Side-chain recognition between a minibinder and S100 calcium binding protein beta

The target was S100 calcium binding protein beta (neural), from Percomorphaceae: MTDLQSSMSTFIAVFQKYSGREGDKHKLKKSELKELLQDELPDLMEHVRDPAALDSLMESLDADGDAECDFQEFMTLVSMVTVCCHQFFQHEDE

The starting design was a minibinder of 80 residues: MTKEELLRLLEEYMDELEEVAREYVSPNDPEYAAIRFIFEIKYGSVLDADLSDEELEREGRIVRRAMRRAVERLKRRRNQ

Computed backbone of the complex, before any changes:
């Protein structure tokens, strides 16, 4: 299994780890998504000084107001966060 | 640049990002929300760090580039 395949499998496994706790096992409740971010991204989350910032992020992901996040919405978040992190760690202009 | 100047720059950029989002997409846009969230994390990271003058200058250059790219991304999405 290549590193990319392993990474993709890990995204699926992490989503299922938290979505399988309550209710619809194919969707994340806002509370489950918050737990996922706090538990799986602790190094990033330790720098969040305003607790409202996470709540605002989760509200924007719930465009239809159903209080749940499917796997596609989860991967959209992961993609956006990863791109932003990549941009903050580039050193090409030196 | 000083730590205080870098923190102020980040605050100004987050205000500007909100203005750009309102103009080109929406204040509830998920890409804007993700970008804003990461800028908030960067702010906290700088606040918590003990950075040298050289590291602060490097961070300032990184932050300015990230802001330019963020604004470009939001403006590109305005019609879709």
């Amino acid at each position: 299994m290549t590193d990319l395949q392993s990474s993709m499998s890990t995204f699926i496994a992490v989503f299922q780890k938290y979505s399988g706790r309550e209710g619809d096992k194919h969707k994340l409740k806002k509370s489950e998504l918050k737990e996922l971010l706090q538990d799986e991204l602790p190094d990033l989350m330790e720098h969040v000084r305003d607790p409202a910032a996470l709540d605002s992020l989760m509200e924007s992901l719930d465009a239809d107001g159903d209080a749940e996040c499917d796997f596609q919405e989860f991967m959209t978040l992961v993609s956006m966060v990863t791109v932003c992190c990549h941009q903050f760690f580039q050193h090409e202009d030196e | 640049m000083t730590k205080e100047e870098l923190l102020r720059l980040l605050e100004e950029y987050m205000d500007e990002l909100e203005e750009v989002a309102r103009e080109y997409v929406s204040p509830n846009d998920p890409e804007y929300a993700a970008i804003r969230f990461i800028f908030e994390i960067k702010y906290g990271s700088v606040l918590d760090a003990d950075l040298s003058d050289e590291e602060l200058e490097r961070e300032g250059r990184i932050v300015r580039r990230a802001m330019r790219r963020a604004v470009e991304r939001l403006k590109r999405r305005r019609n879709q």

The site was a largely hydrophobic surface that included the target's L44, V48, L54, L57, M80, V81, C84 and F88, bordered by the polar H47, R49, D50 and S60. The binder laid its second helix across it through F37, I38 and I41, while its third helix reached the target's Q87, F88 and H91. All structures and binding changes were computed, not measured in the laboratory. Each variant was made from the current lead, the best design to that point.

The N28→H/D48→W variant reduced predicted binding relative to the starting design. The binder's N28 had only grazed target S60, but its D48 had made a hydrogen bond to target H47 and a salt bridge with R49. No reliable pose emerged, possibly because tryptophan could not supply that charge pairing.

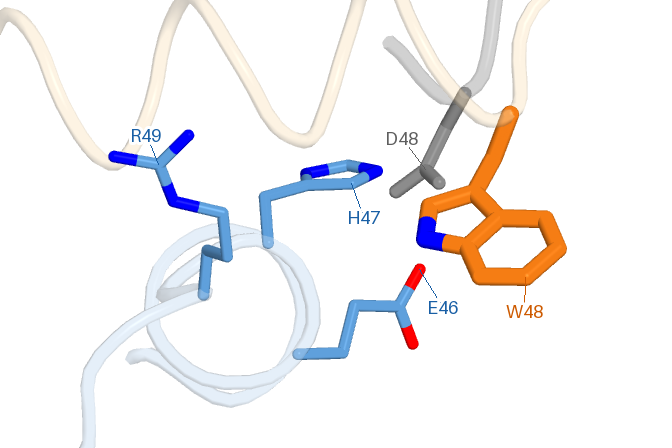
Binder D48→W near target E46, H47 and R49, with the old side chain gray, the new one orange and the target residues blue. Throughout, dashed lines are the polar contacts of just the one model drawn; the text goes by what most predictions agree on, which may be fewer bonds.

For E40→D, the calculation gave tighter binding. The glutamate had scarcely reached target H47, whereas the shorter aspartate lay against the target's loop residues R49 and D50 and hydrogen-bonded to their backbone, apparently a better match in reach. Binder R36 also gained a salt bridge with target D50. This became the current lead.

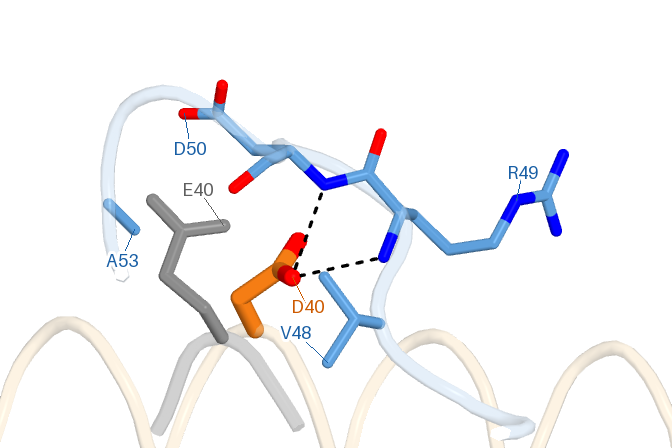
Binder E40→D beside target V48, R49, D50 and A53.

When the binder carried F37→Y/R73→M, its predicted affinity fell sharply. Binder F37 had nestled among target V48, A53, L54 and L57, while binder R73 was peripheral. The variant could not be placed with confidence. Burying a hydroxyl among nonpolar groups was a plausible cause, although neither replacement was tested alone.

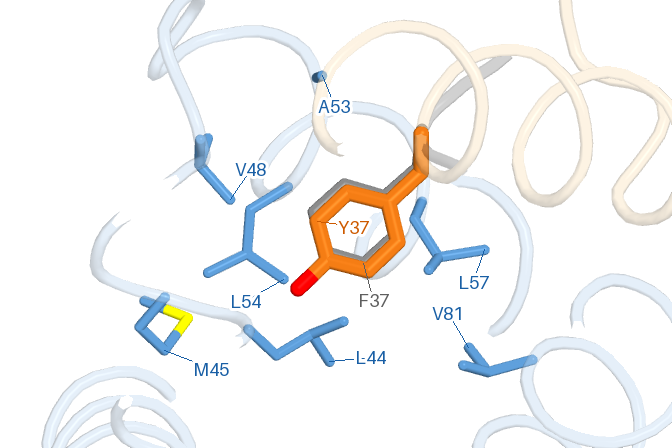
Binder F37→Y among target L44, M45, V48, A53, L54 and L57.

Introduced together, D29→T/A66→Y were a setback for modelled binding. Binder position 29 skimmed target S60 either way. The tyrosine extended the alanine's contact with target F88 to C84 and Q87, but binder I35 lost target C84, suggesting that the added bulk displaced existing packing.

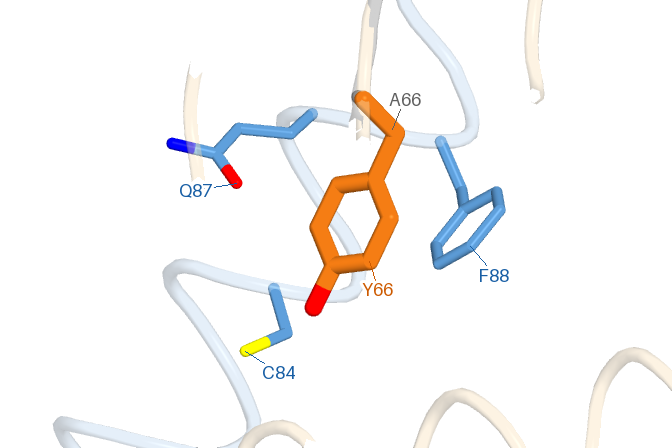
Binder A66→Y near target C84, Q87 and F88.

The I38→V/I41→A variant's engagement with the target was predicted to intensify. Valine kept the isoleucine's contacts with target C84 and F88 and added V81, C85 and F89. Alanine retained target L44 and exchanged V48 for H47, while binder K42 gained a hydrogen bond to the backbone of target F88. The smaller side chains may have let the helix settle closer, and both were carried forward.

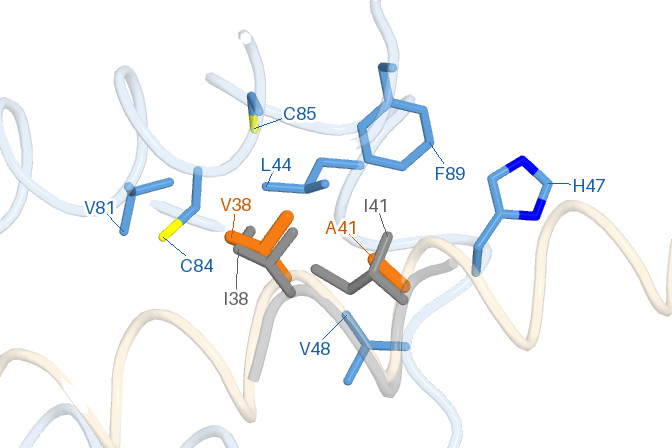
Binder I38→V/I41→A with target L44, H47, V48, V81, C84, C85 and F89.

With K42→Y present, the binder's modelled hold loosened greatly. Lysine had lain against target F88 and F89 while bonding to the F88 backbone, but tyrosine found no lasting contact. A flexible chain ending in a hydrogen-bond donor seemed well suited to this end of the target helix.

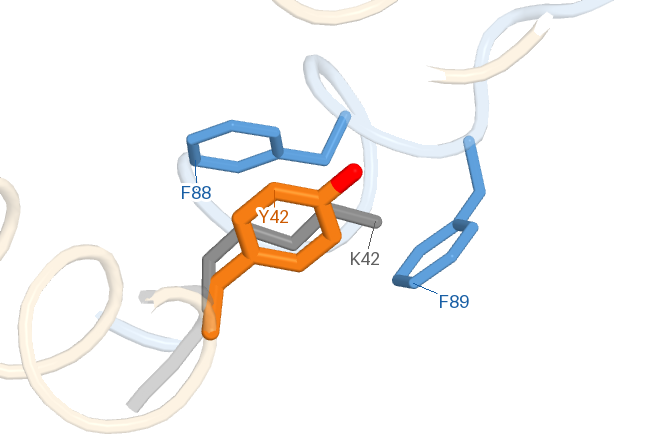
Binder K42→Y beside target F88 and F89.

The A41→Y variant markedly reduced predicted binding. Tyrosine touched target L44 and H47, just as alanine had, but binder F37 lost target M45 and binder K42 lost its backbone hydrogen bond. The ring probably wedged its neighbours away from the surface.

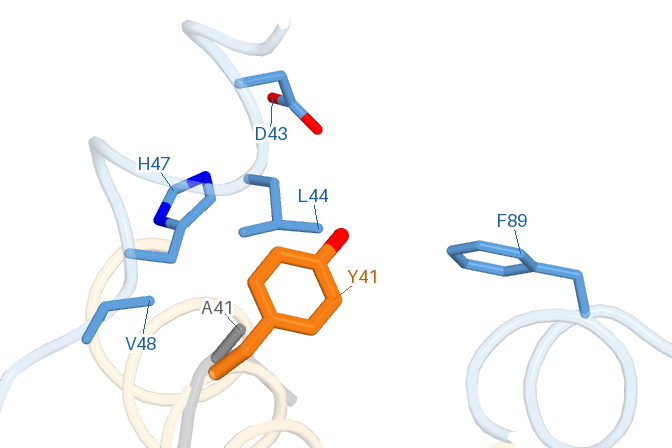
Binder A41→Y near target L44, H47, V48 and F89.

Computed binding for V38→F/R61→H was much weaker. Compared with valine, phenylalanine gained target L44 but lost F89, and binder A41 lost its own contact with target L44. Histidine gave up the arginine's salt bridge with target E92. Either crowding or the missing charge could have been responsible.

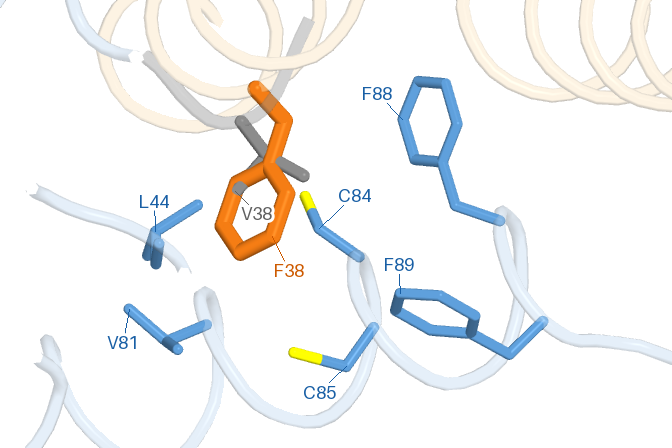
Binder V38→F among target L44, V81, C84, C85, F88 and F89.

With the binder carrying F37→L/K42→F, expected affinity dropped steeply. Leucine kept target V48, A53 and L54 but no longer reached L44, M45, L57 or V81, presumably leaving the pocket underfilled. At binder position 42, phenylalanine touched target F88 without the lysine's hydrogen bond.

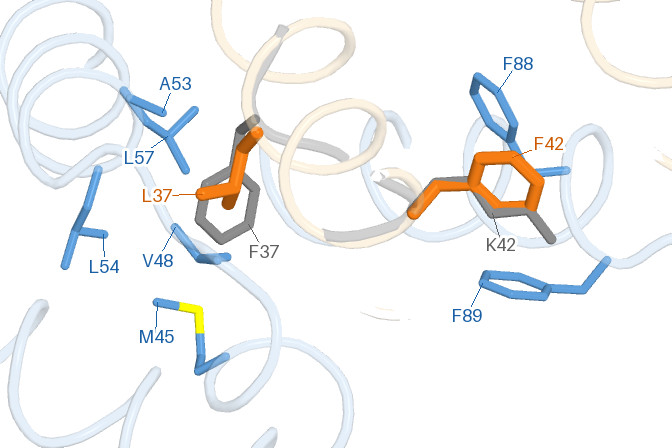
Binder F37→L/K42→F with target M45, V48, A53, L54, L57, F88 and F89.

In the current lead, D40→L/A66→L was a major setback for predicted binding. Binder L66 added target C84 to the alanine's contacts, but binder L40 merely brushed target H47 and A53. A hydrocarbon side chain could not replace the aspartate's hydrogen bonds to the target loop, which seemed the likelier cost.

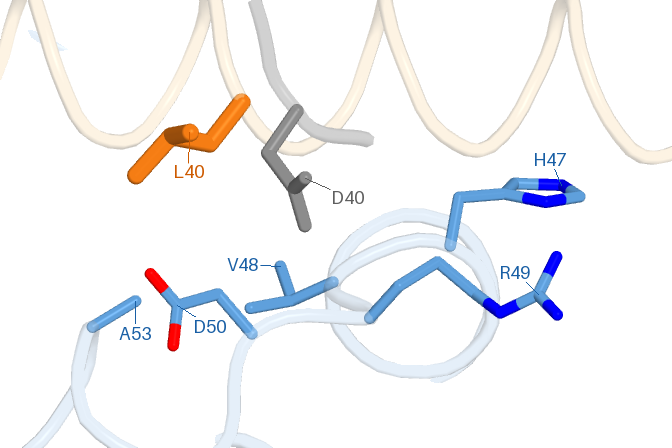
Binder D40→L near target H47, R49, D50 and A53.

The A34→M/G44→N variant's modelled engagement faded substantially. Methionine reached beyond the alanine's partner, target M80, to L57, L77 and V81, and asparagine bonded to the backbone of target H47, which glycine had hardly met. However, binder I35 lost target C84 and F88, and binder V38 lost target V81. The local gains may have unseated the helix.

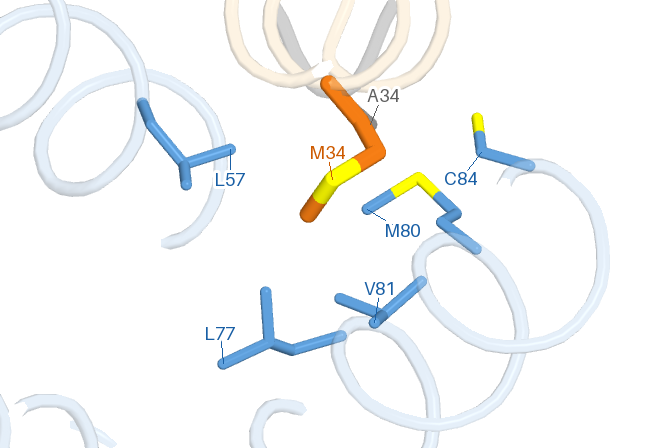
Binder A34→M among target L57, L77, M80, V81 and C84.

Once A41→D/K42→Y were present, the predicted hold slackened severely, and no dependable pose was found. The tyrosine had already been damaging alone, so any further penalty from placing a carboxylate beside target L44 could not be separated.

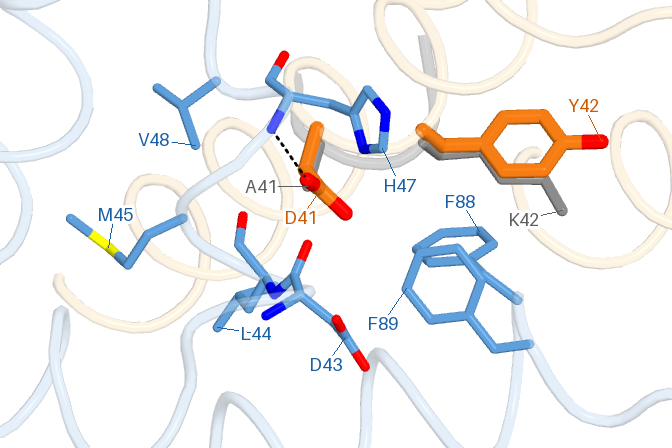
Binder A41→D/K42→Y near target D43, L44, H47, F88 and F89.

The K42→I/R61→K variant greatly reduced computed binding. Isoleucine still touched target F88, but its side chain could donate no hydrogen bond. Binder K61, although positive, did not preserve the arginine's salt bridge with target E92, so charge alone seemed insufficient for that contact.

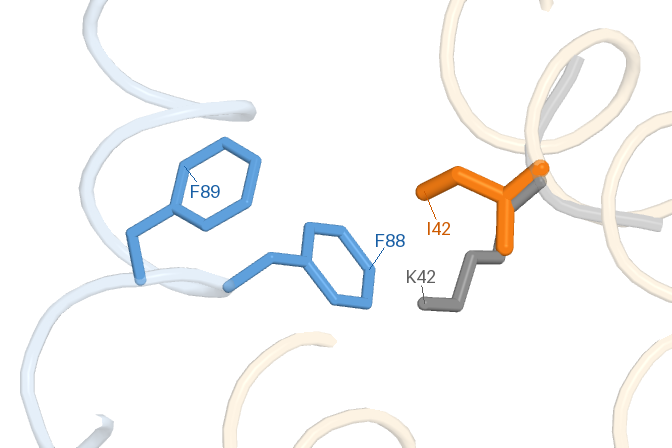
Binder K42→I beside target F88 and F89.

For P27→L/K42→F, the calculation gave far weaker binding. Neither residue at binder position 27 made persistent contact. Phenylalanine kept the lysine's packing against target F88 and F89 but lacked its hydrogen bond, again suggesting that nonpolar contact was not enough.

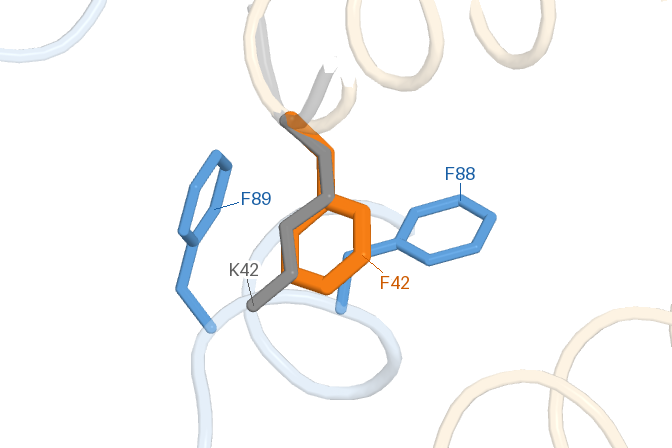
Binder K42→F beside target F88 and F89.

When the binder carried A41→F/M67→V, its predicted affinity fell a long way. Phenylalanine reached only the alanine's partners, target L44 and H47, and binder K42 lost its hydrogen bond, as with A41→Y. The shorter valine also gave up the methionine's contact with target F88.

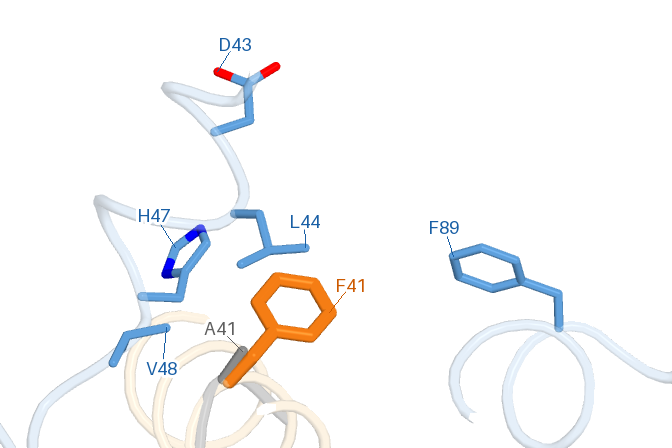
Binder A41→F near target L44, H47, V48 and F89.

Introduced as a pair, F37→L/I62→R set modelled binding back. Leucine again covered only target V48, A53 and L54 within the phenylalanine's pocket. Binder I62 had rested on target F88 and E92, whereas arginine only skirted Q87, F88 and Q90. Thinner packing at either position could have contributed.

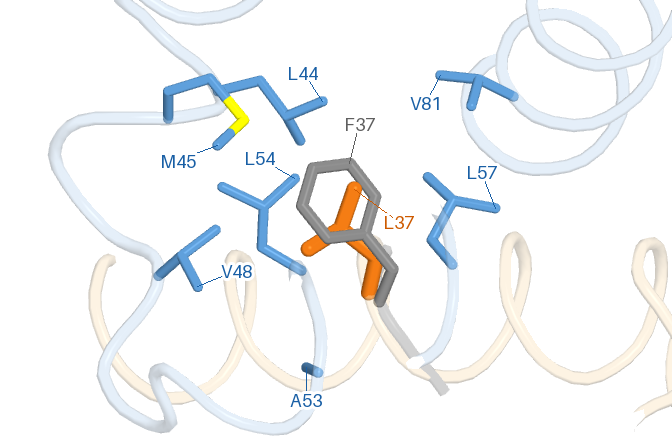
Binder F37→L among target L44, M45, V48, A53, L54, L57 and V81.

The A33→N/R36→Y variant's engagement was predicted to strengthen. Asparagine kept the alanine's contact with target L57 and added hydrogen bonds to target S60 and the S56 backbone. Tyrosine exchanged the arginine's salt bridge with target D50 for a hydrogen bond, and lay against D50 and A53. Both appeared to suit this partly polar rim, though their separate shares were unknown. The pair joined the current lead.

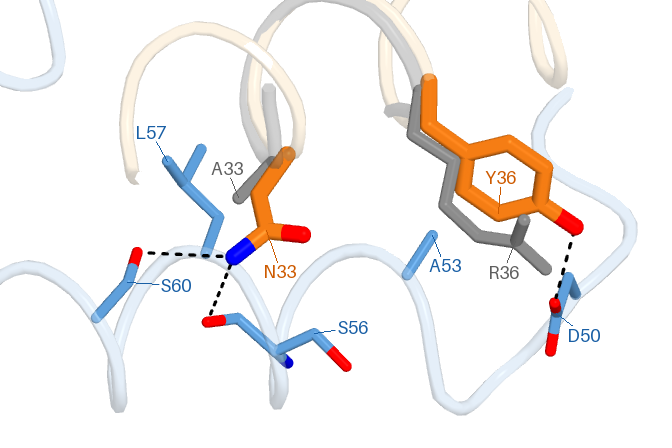
Binder A33→N/R36→Y with target D50, A53, S56, L57 and S60.

With A41→S in place, the computed hold loosened. Serine retained the alanine's contact with target L44, bonded to its backbone and touched V48, yet binder I35 lost target F88 and binder V38 lost target F89. The new bond may not have repaid the cost of removing water from a hydroxyl.

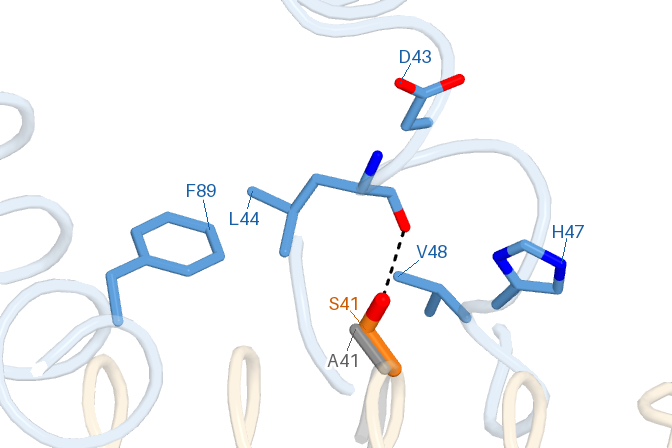
Binder A41→S near target D43, L44, H47 and V48.

The D48→P variant sharply reduced predicted binding. The aspartate's hydrogen bond to target H47 and salt bridge with R49 disappeared, and proline made no stable contact in return. It may also have distorted the binder's helix.

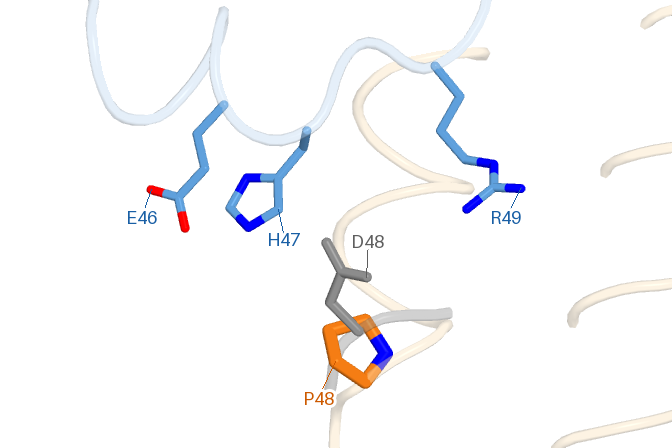
Binder D48→P near target E46, H47 and R49.

The best design overall combined A33→N/R36→Y/I38→V/E40→D/I41→A. It had a confidently modelled interface and was predicted to bind far better than the start: MTKEELLRLLEEYMDELEEVAREYVSPNDPEYNAIYFVFDAKYGSVLDADLSDEELEREGRIVRRAMRRAVERLKRRRNQ

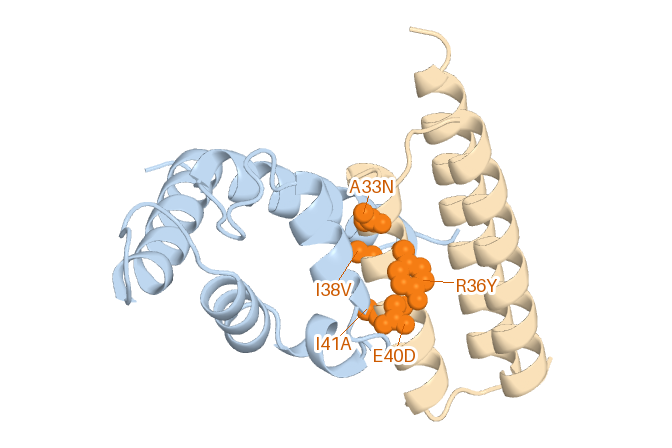
The final complex, with the target pale blue, the binder pale orange and the side chains that differ from the start as orange spheres.

Against this target, the predictions favored a binder helix with a closely fitted nonpolar face. It had phenylalanine at 37 in the pocket around target V48 and L54, valine at 38 against target V81, C84 and F88, and alanine at 41 beside target L44. Binder I35, I62, A66 and M67 added cover around target F88.

Around that core, the predictions favored polar groups of suitable reach: aspartate at binder position 40 for the target's loop backbone, lysine at 42 for the backbone of target F88, aspartate at 48 for target H47 and R49, and asparagine at 33 together with tyrosine at 36 along the rim. They disfavored larger or polar residues at 41, aromatic or aliphatic substitutes at 42 and proline at 48. On the less certain evidence of paired replacements, they also disfavored leucine or tyrosine at 37 and extra bulk at 34, 38 or 66, where new contacts came with losses elsewhere.